# Substitutions in a minibinder against sulfopyruvate decarboxylase

The target is the alpha subunit of sulfopyruvate decarboxylase from Nitrospirota.

Target sequence: MIESDVFVQALENLGVNFFTGVPDSLLGGIIEELLTRKLYTPAVREDEAVAMAAGAYMAGKVSAVLMQNSGLGTALNTLISLNMIYRQPCILLVSWRGFEGKDAPEHLVMGETMPQLLDTMRIPHRTLSEPTMMDDLRWVGQTVMKQRIPVALLIKKGIIKGLHP

Starting binder: FDFDIDLDVDDEDDRQILKQLRATLRYVIKFANDDDDDDDNRRRYLRRFRDFAKEIVKDYPELAKSLKSVLN

Computed backbone of the complex, before any changes:
């Protein structure tokens, strides 16, 4: 498991300096660490969050947006019609609810289909792995800056440790 | 700067686009104000939003009125 403070510190070291989104329990350790650092700006909805990230980008920030995978549906129109077309980049930190069918029934379809949804939206994505964490984060940071579009990091249950083991 | 995005439009799809642009503008202004001592950065941030709004109006001419204060 990756420690939440190590993960957040690595993002800050790569230059990420605006964090927003809609909370999810699988991201709880990350959100608690961001709150401790006074870095987290909550949004009401995921589509608003990616619009906020676009504004931060225009002001020279590197943005991360937290959401569960169902939030991609909420943000779909904004991501495709605004962020992708007009080159308004952000890092999507997406919790993978329903991975391998191991979740409540309402998460099973999105859990199975999320990678295909991202591919259809032409959003580059990588699944976070503990042995390769720094390579995964570096790839996301380089890709979002080079391509200037949303880029997703997919976070499975059990990869990131909470503040209380 | 006193930019405003007018949401008084009939089309719901247009209104949703304008709401997201309002959220974007809010954060451009927020960070422009945080850099009060650097007028060059503040002007650059606002110019980037204005250029973005110009591209949107090119694709969505019906939004020009709602974005008038930004485009001037």
């Amino acid at each position: 498991m990756i420690e939440s403070d190590v993960f957040v510190q690595a993002l800050e070291n790569l230059g990420v300096n605006f964090f927003t989104g809609v909370p999810d329990s699988l991201l709880g350790g990350i959100i608690e660490e961001l709150l401790t650092r006074k870095l987290y700006t909550p949004a009401v909805r995921e589509d608003e969050a990616v619009a906020m990230a676009a504004g931060a980008y225009m002001a020279g920030k590197v943005s991360a947006v937290l959401m569960q995978n169902s939030g991609l549906g909420t943000a779909l129109n904004t991501l495709i019609s605004l962020n992708m077309i007009y080159r308004q980049p952000c890092i999507l930190l997406v919790s993978w609810r329903g991975f391998e069918g191991k979740d409540a029934p309402e998460h099973l379809v999105m859990g199975e289909t999320m990678p295909q949804l991202l591919d259809t939206m032409r959003i580059p994505h990588r699944t976070l792995s503990e042995p390769t964490m720094m390579d995964d984060l570096r790839w996301v940071g380089q890709t979002v800056m080079k391509q200037r579009i949303p880029v997703a990091l997919l976070i499975k249950k059990g990869i990131i440790k909470g503040l209380h083991p | 700067f006193d930019f405003d995005i007018d949401l008084d439009v009939d089309d719901e799809d247009d209104r949703q686009i304008l709401k997201q642009l309002r959220a974007t503008l809010r954060y451009v202004i927020k960070f422009a104000n945080d850099d009060d001592d650097d007028d060059d950065n503040r002007r650059r941030y606002l110019r980037r939003f204005r250029d973005f709004a110009k591209e949107i109006v090119k694709d969505y001419p019906e939004l020009a009125k709602s974005l008038k204060s930004v485009l001037n």

Every structure and outcome here is a prediction model's reading of the interface, and none is a laboratory measurement.

## Leu21Asn/Phe49Asn

The Leu21Asn/Phe49Asn change is predicted to hurt binding badly. In the starting binder, Leu21 on helix 1 grazes the target's Leu82, and Phe49 on helix 2 rests against the target's Met58. The mutant cannot be placed reliably, so there are no new contacts to read. Swapping hydrophobic side chains for polar amides may weaken both the interface and the binder's own core. The starting sequence remains the working design.

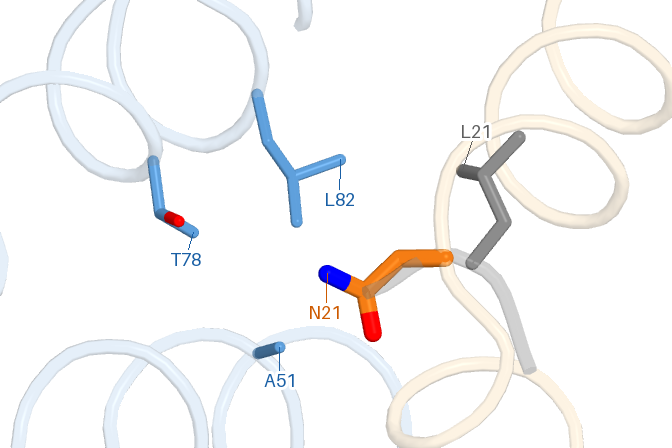
Leu21Asn with target Ala51, Thr78 and Leu82, showing the old side chain in gray, the new one in orange and target residues in blue. Here and below, any dashes link polar atoms that lie close in one sampled model; the text counts only contacts that most of the models share.

## Tyr45Val/Arg48Ser

Introduced into the working design, Tyr45Val/Arg48Ser produces a large loss in predicted binding. On helix 2, valine keeps the tyrosine's contact with target Ala59. Arg48, however, lies along target Met58 and hydrogen-bonds to the backbone of Tyr57 and Met58, whereas serine only brushes Met58. Losing the arginine's reach is the likelier cause, though the substitutions are not separated.

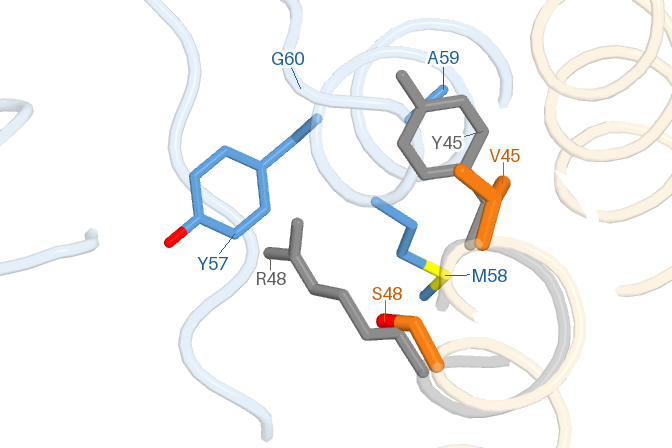
Arg48Ser and Tyr45Val with target Tyr57, Met58, Ala59 and Gly60.

## Tyr27Ile/Tyr60His

Think of Tyr27Ile/Tyr60His as a predicted upgrade to binding. Tyr27, on helix 1, contacts the target's Phe18, Thr41, Met52 and Gly55. Isoleucine gives up Thr41, keeps the rest and adds Ala56, which suggests that a compact aliphatic group fits this nonpolar patch better. In a binder loop, His60 skims target Tyr86 just as the tyrosine does. Both substitutions are carried into the working design.

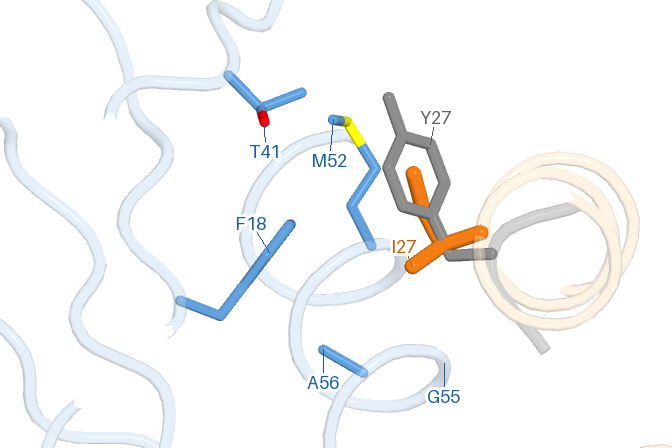
Tyr27Ile with target Phe18, Thr41, Met52, Gly55 and Ala56.

## Ile17Arg/Phe31Trp

Next to the working design, the Ile17Arg/Phe31Trp mutant is predicted to bind far worse. Phe31, further along helix 1, sits against target Phe18, Ala56, Ala59 and Lys61. Tryptophan loses Ala56, perhaps because the larger ring cannot settle as deeply. Ile17 has no lasting target contact, and arginine there only grazes target Ser81, but its charge could disturb the binder's own packing.

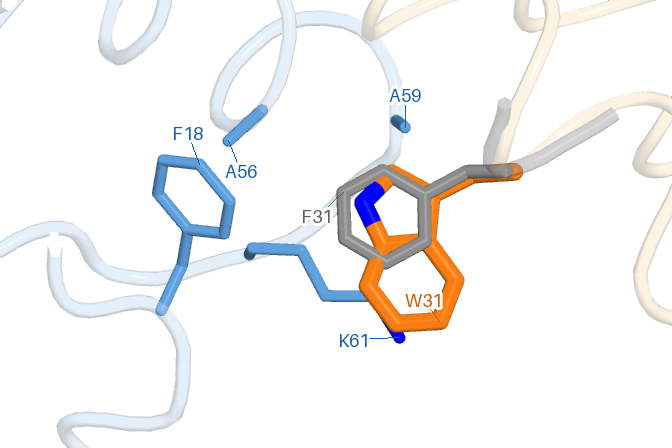
Phe31Trp with target Phe18, Ala56, Ala59 and Lys61.

## Val28Ala/Glu55Asp

The binder bearing Val28Ala/Glu55Asp is expected to hold the target much more weakly than the working design. Val28, on helix 1, covers target Gly55 and Met58, while alanine reaches only Gly55. On helix 2, aspartate keeps the glutamate's contact with target Tyr86. Uncovering Met58 may be the cost, although aspartate is also a poorer helix former.

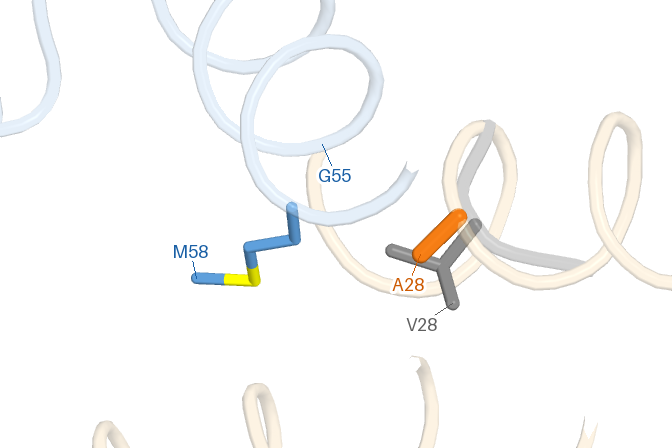
Val28Ala with target Gly55 and Met58.

## Arg26Ser/Ile56Val

The Arg26Ser/Ile56Val change is about neutral for predicted binding. Serine removes the salt bridge from Arg26, on helix 1, to target Glu48, so that ion pair seems to contribute little, as is common for pairs exposed to water. On helix 2, Val56 meets target Tyr86 as isoleucine does. The working design stays unchanged.

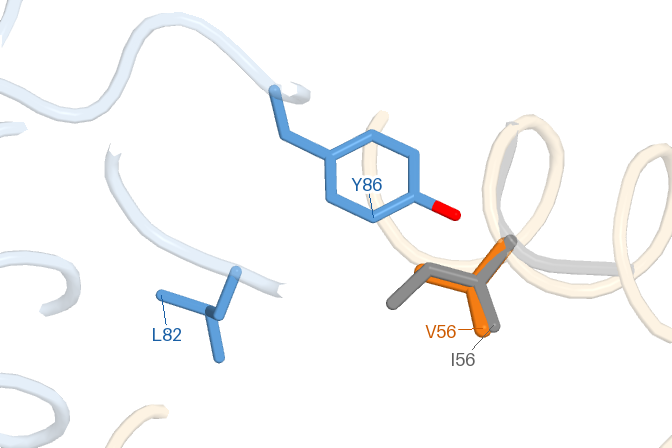
Ile56Val with target Leu82 and Tyr86.

## Ile27Ser/Ile56Val

In the working design, Ile27Ser/Ile56Val produces a loss in modelled binding. Val56 again keeps its contact with target Tyr86, and since it is tolerated in the previous mutant, suspicion falls on Ser27. Serine hydrogen-bonds to the backbone of target Met52 and Ala56 but no longer reaches Phe18. The new polar bonds apparently do not repay the lost hydrophobic burial.

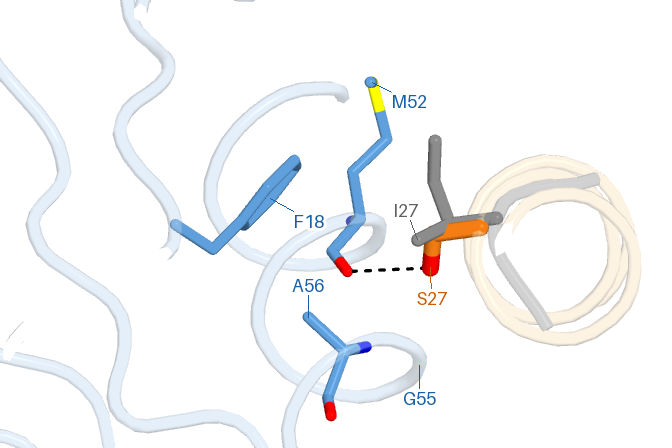
Ile27Ser with target Phe18, Met52, Gly55 and Ala56.

## Val28Ile/Phe31Arg

Val28Ile/Phe31Arg amounts to a steep downgrade in predicted binding. Ile28 retains the valine's contacts with target Gly55 and Met58. Arg31 keeps target Ala59 and Lys61 but lets go of Phe18 and Ala56, and it brings a positive charge close to that lysine. Lost aromatic packing plus charge repulsion is a plausible explanation, though the isoleucine may contribute.

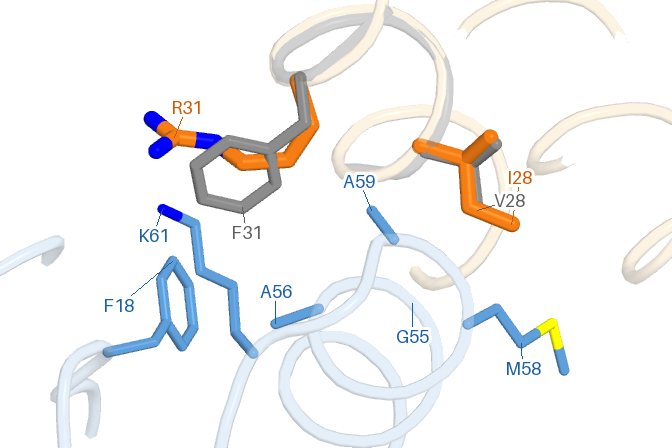
Phe31Arg and Val28Ile with target Phe18, Gly55, Ala56, Met58, Ala59 and Lys61.

## Ile27Val/Phe31Tyr

Compared with the working design, the Ile27Val/Phe31Tyr mutant is predicted to bind about equally well. Val27 preserves the isoleucine's contacts with target Phe18, Met52, Gly55 and Ala56, and Tyr31 preserves the phenylalanine's with Phe18, Ala56, Ala59 and Lys61. The patch seems to accept small changes that keep a branched aliphatic beside a six-membered ring. Neither substitution is retained.

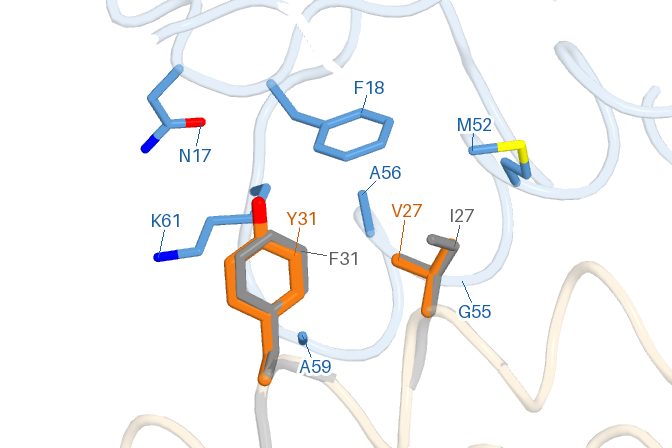
Phe31Tyr and Ile27Val with target Phe18, Met52, Gly55, Ala56, Ala59 and Lys61.

## Val28Ile/Asp59Glu

With Val28Ile/Asp59Glu, the binder is expected to grip the target less well than the working design. Asp59, on helix 2, hydrogen-bonds to target Tyr86, and the longer glutamate loses that bond. Ile28 still covers target Gly55 and Met58, but nearby contacts shift: binder Thr24 leaves target Ala54, and binder Gln20 trades target Asp47 and Ala51 for hydrogen bonds to Thr78 and Ser81. Either the missing Tyr86 bond or crowding by isoleucine could be responsible.

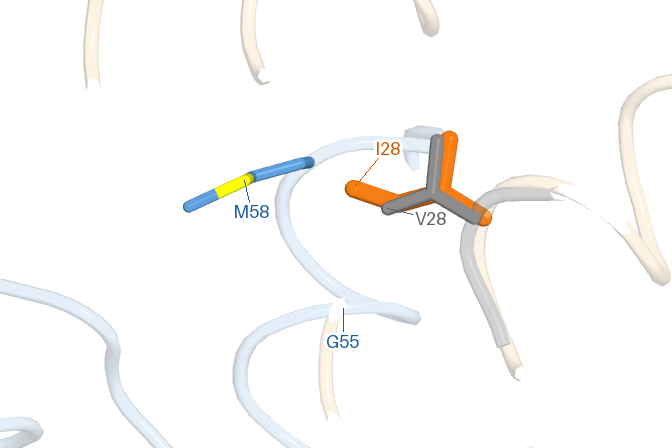
Val28Ile with target Gly55 and Met58.

## Phe49Val/Phe52Leu

The Phe49Val/Phe52Leu change sharply hurts predicted binding. Both helix 2 rings lie against target Met58, and Phe52 also reaches Tyr86 and Gln88. The replacements keep Met58, and leucine keeps Tyr86, with only Gln88 lost at these positions. That seems too little to explain the drop. Smaller aliphatics may simply bury less surface, and they lack the favorable interaction of an aromatic face with methionine sulfur.

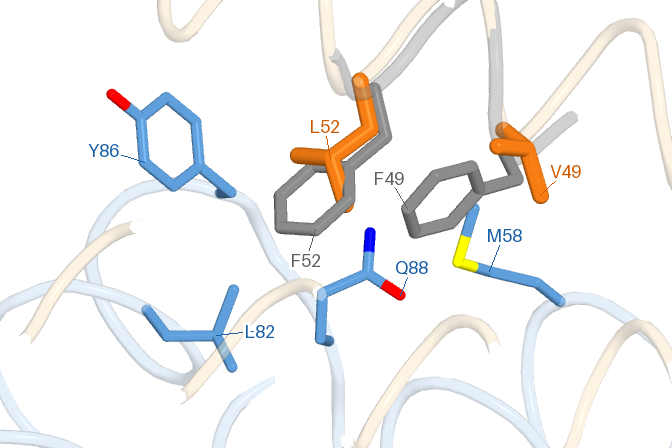
Phe52Leu and Phe49Val with target Met58, Leu82, Tyr86 and Gln88.

## Ala23Arg/Glu55Tyr

Placed in the working design, Ala23Arg/Glu55Tyr causes a large loss in computed binding. Ala23, on helix 1, lightly touches target Glu48, Ala51 and Met52. Arginine leans on Glu48 without forming a salt bridge, and binder Gln20 loses target Asp47 and Leu82, so the added bulk may displace this part of the helix. Tyr55 contacts target Tyr86 as glutamate does, but cannot be cleared of blame.

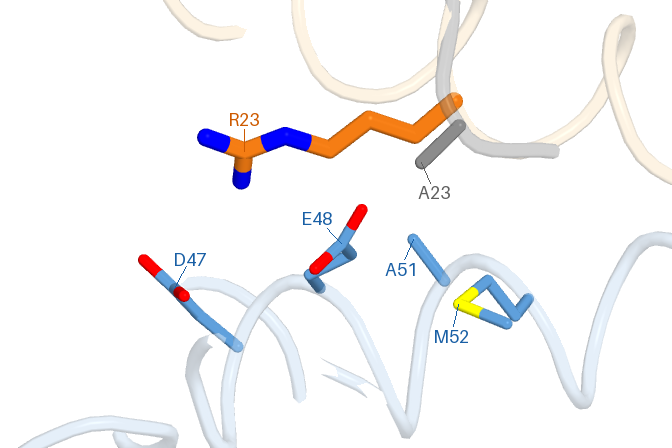
Ala23Arg with target Asp47, Glu48, Ala51 and Met52.

## Gln20Leu/Thr24Ala

Consider Gln20Leu/Thr24Ala a roughly neutral pair for predicted binding. On helix 1, Leu20 keeps the glutamine's contacts with target Asp47, Ala51 and Thr78 but loses Leu82. Thr24 hydrogen-bonds to the backbone of target Ala51 and nestles against Ala54, Gly55 and Met58, whereas alanine makes only glancing contacts. Either the threonine matters less than it appears to, or leucine compensates. The pair is not kept.

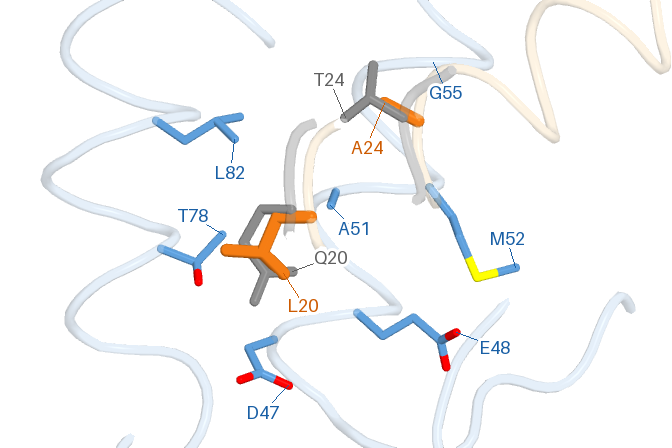
Gln20Leu and Thr24Ala with target Asp47, Ala51, Met52, Gly55, Thr78 and Leu82.

## Arg26Asp/Glu55Met

Beside the working design, the Arg26Asp/Glu55Met mutant is modelled as binding about equally well. Asp26 has no stable target contact, so the salt bridge to target Glu48 again looks dispensable, even with the charge reversed. Met55 takes over the glutamate's contact with target Tyr86, which suggests that no acid is needed there. The working design stands.

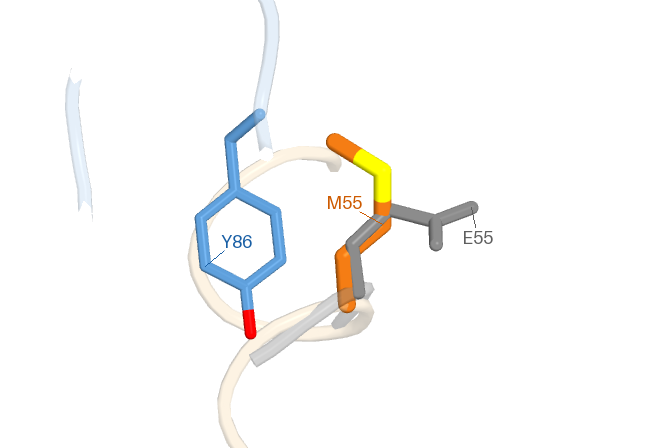
Glu55Met with target Tyr86.

## Phe3Trp/Gln20Asn

The binder carrying Phe3Trp/Gln20Asn is predicted to stick to the target better than the working design. The shorter Asn20 gives up target Asp47 and Ala51, stays against Thr78 and Leu82, and gains a hydrogen bond to Thr78. Position 3, in a loop, makes no persistent target contact with either ring, so the well-placed amide is the likelier source of the gain, although it is not tested alone.

Elsewhere, binder Glu55 leaves target Tyr86 and binder Phe52 picks up target Leu82, a contact also seen in several mutants that fare poorly. Both substitutions join the working design.

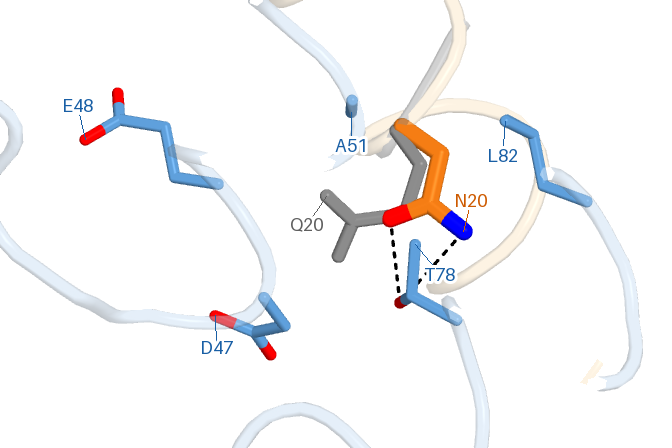
Gln20Asn with target Asp47, Glu48, Ala51, Thr78 and Leu82.

## Thr24Ala/Asp37Gly

The Thr24Ala/Asp37Gly change leaves predicted binding about the same. Alanine again forfeits the hydrogen bond to the backbone of target Ala51 and only skims Ala51 and Gly55, while binder Asn20 gains contact with Ala51. Loop position 37 has no steady hold on the target as either residue. This strengthens the inference that the threonine's hydroxyl is optional, but neither substitution is adopted.

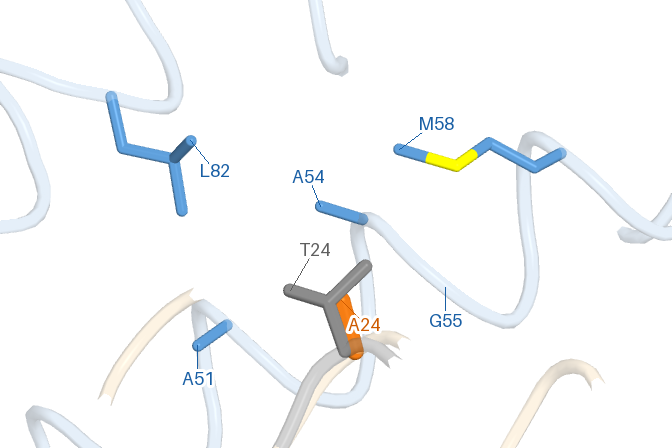
Thr24Ala with target Ala51, Ala54, Gly55, Met58 and Leu82.

## Val28Thr/Phe49Met

Added to the working design, Val28Thr/Phe49Met produces a loss in predicted binding. Thr28 hydrogen-bonds to the backbone of target Gly55 but gives up the valine's contact with Met58. Met49 scarcely reaches that methionine, and binder Thr24 loses it too. With Met58 less covered from both helices, the new hydrogen bond seems a poor exchange.

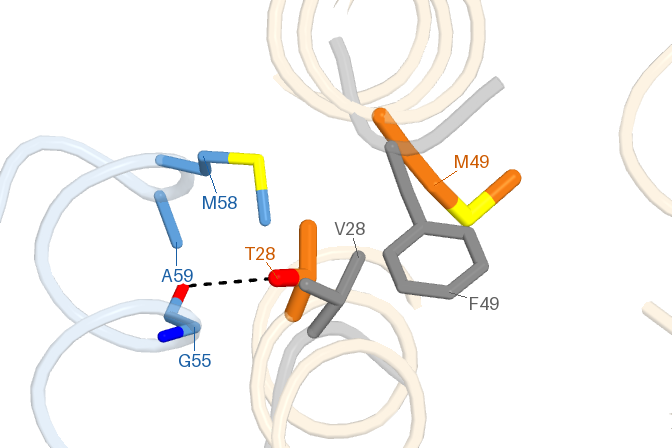
Val28Thr and Phe49Met with target Gly55, Met58 and Ala59.

## Phe31Asn/Phe49Met

Read Phe31Asn/Phe49Met as a predicted downgrade to binding. Asn31 keeps only target Ala59, abandoning Phe18, Ala56 and Lys61, presumably because a small amide cannot cover what the ring does. This time Met49 does rest against target Met58, as phenylalanine does. Both substitutions remove an aromatic ring, and their shares of the loss cannot be separated.

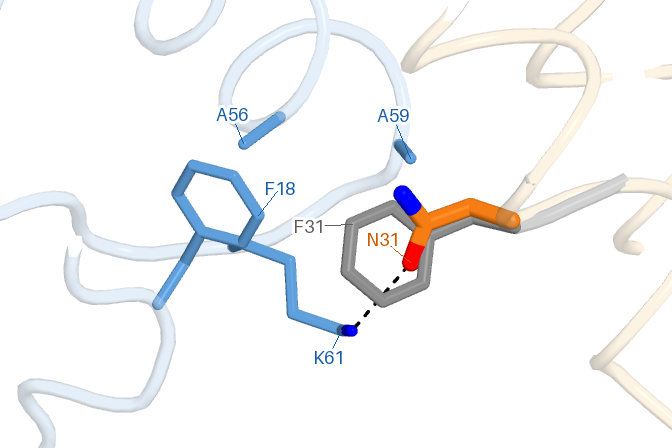
Phe31Asn with target Phe18, Ala56, Ala59 and Lys61.

## Phe49Ile/Ile56Leu

Relative to the working design, the Phe49Ile/Ile56Leu mutant is expected to bind far worse. Ile49 still meets target Met58 and Leu56 still meets target Tyr86, so the contacts do not explain the result. Every mutant that replaces Phe49 fares worse, which hints that its ring matters for shape or for the binder's core, though each carries a second substitution.

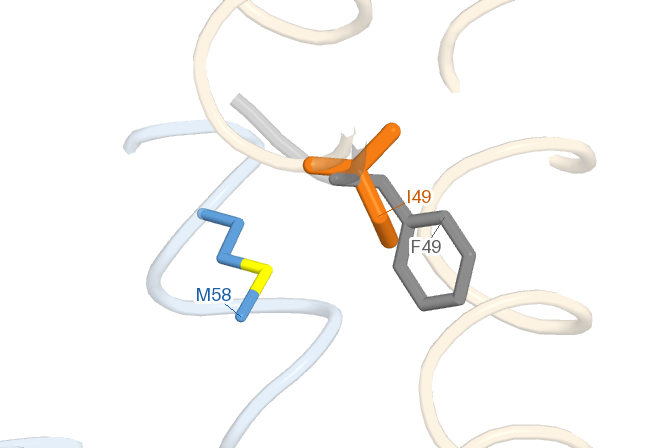
Phe49Ile with target Met58.

## The final design

The best design overall is the starting binder with Phe3Trp/Gln20Asn/Tyr27Ile/Tyr60His. It is predicted to bind better than the start, and its interface is modelled with confidence.

Final sequence: FDWDIDLDVDDEDDRQILKNLRATLRIVIKFANDDDDDDDNRRRYLRRFRDFAKEIVKDHPELAKSLKSVLN

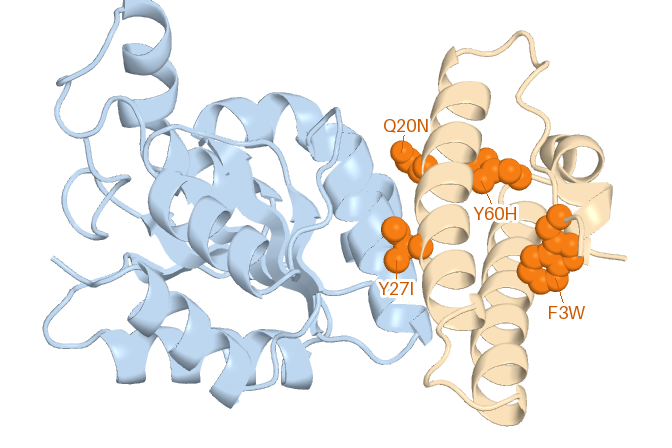
The whole final complex, with the target in pale blue, the binder in pale orange and side chains that differ from the start as orange spheres.

## What this target wants from a binder

The predictions favor close hydrophobic coverage of the target's helical stretch from Ala51 to Ala59 and the strand residue Phe18. Since substitutions come in pairs, the preferences at individual positions are inferences.

On binder helix 1, they favor isoleucine or valine at 27 and phenylalanine or tyrosine at 31, both against target Phe18 and Ala56, with valine at 28 over target Gly55 and Met58. Position 23 seems best kept small, and asparagine at 20 offers a hydrogen bond to target Thr78.

On helix 2, they favor surrounding target Met58 with Arg48, which also bonds to its backbone, and the rings of Phe49 and Phe52. Target Tyr86 is served by Phe52, by isoleucine or valine at 56, and by a hydrogen bond from Asp59. The binder's Arg26 salt bridge and Thr24 hydrogen bond appear optional.

The predictions argue against uncovering target Met58, replacing the binder's interface phenylalanines with nonaromatic residues, or putting tryptophan or a positive charge at binder position 31, beside target Lys61. They also disfavor trading hydrophobic packing at binder positions 27 and 28 for hydrogen bonds to the target's backbone.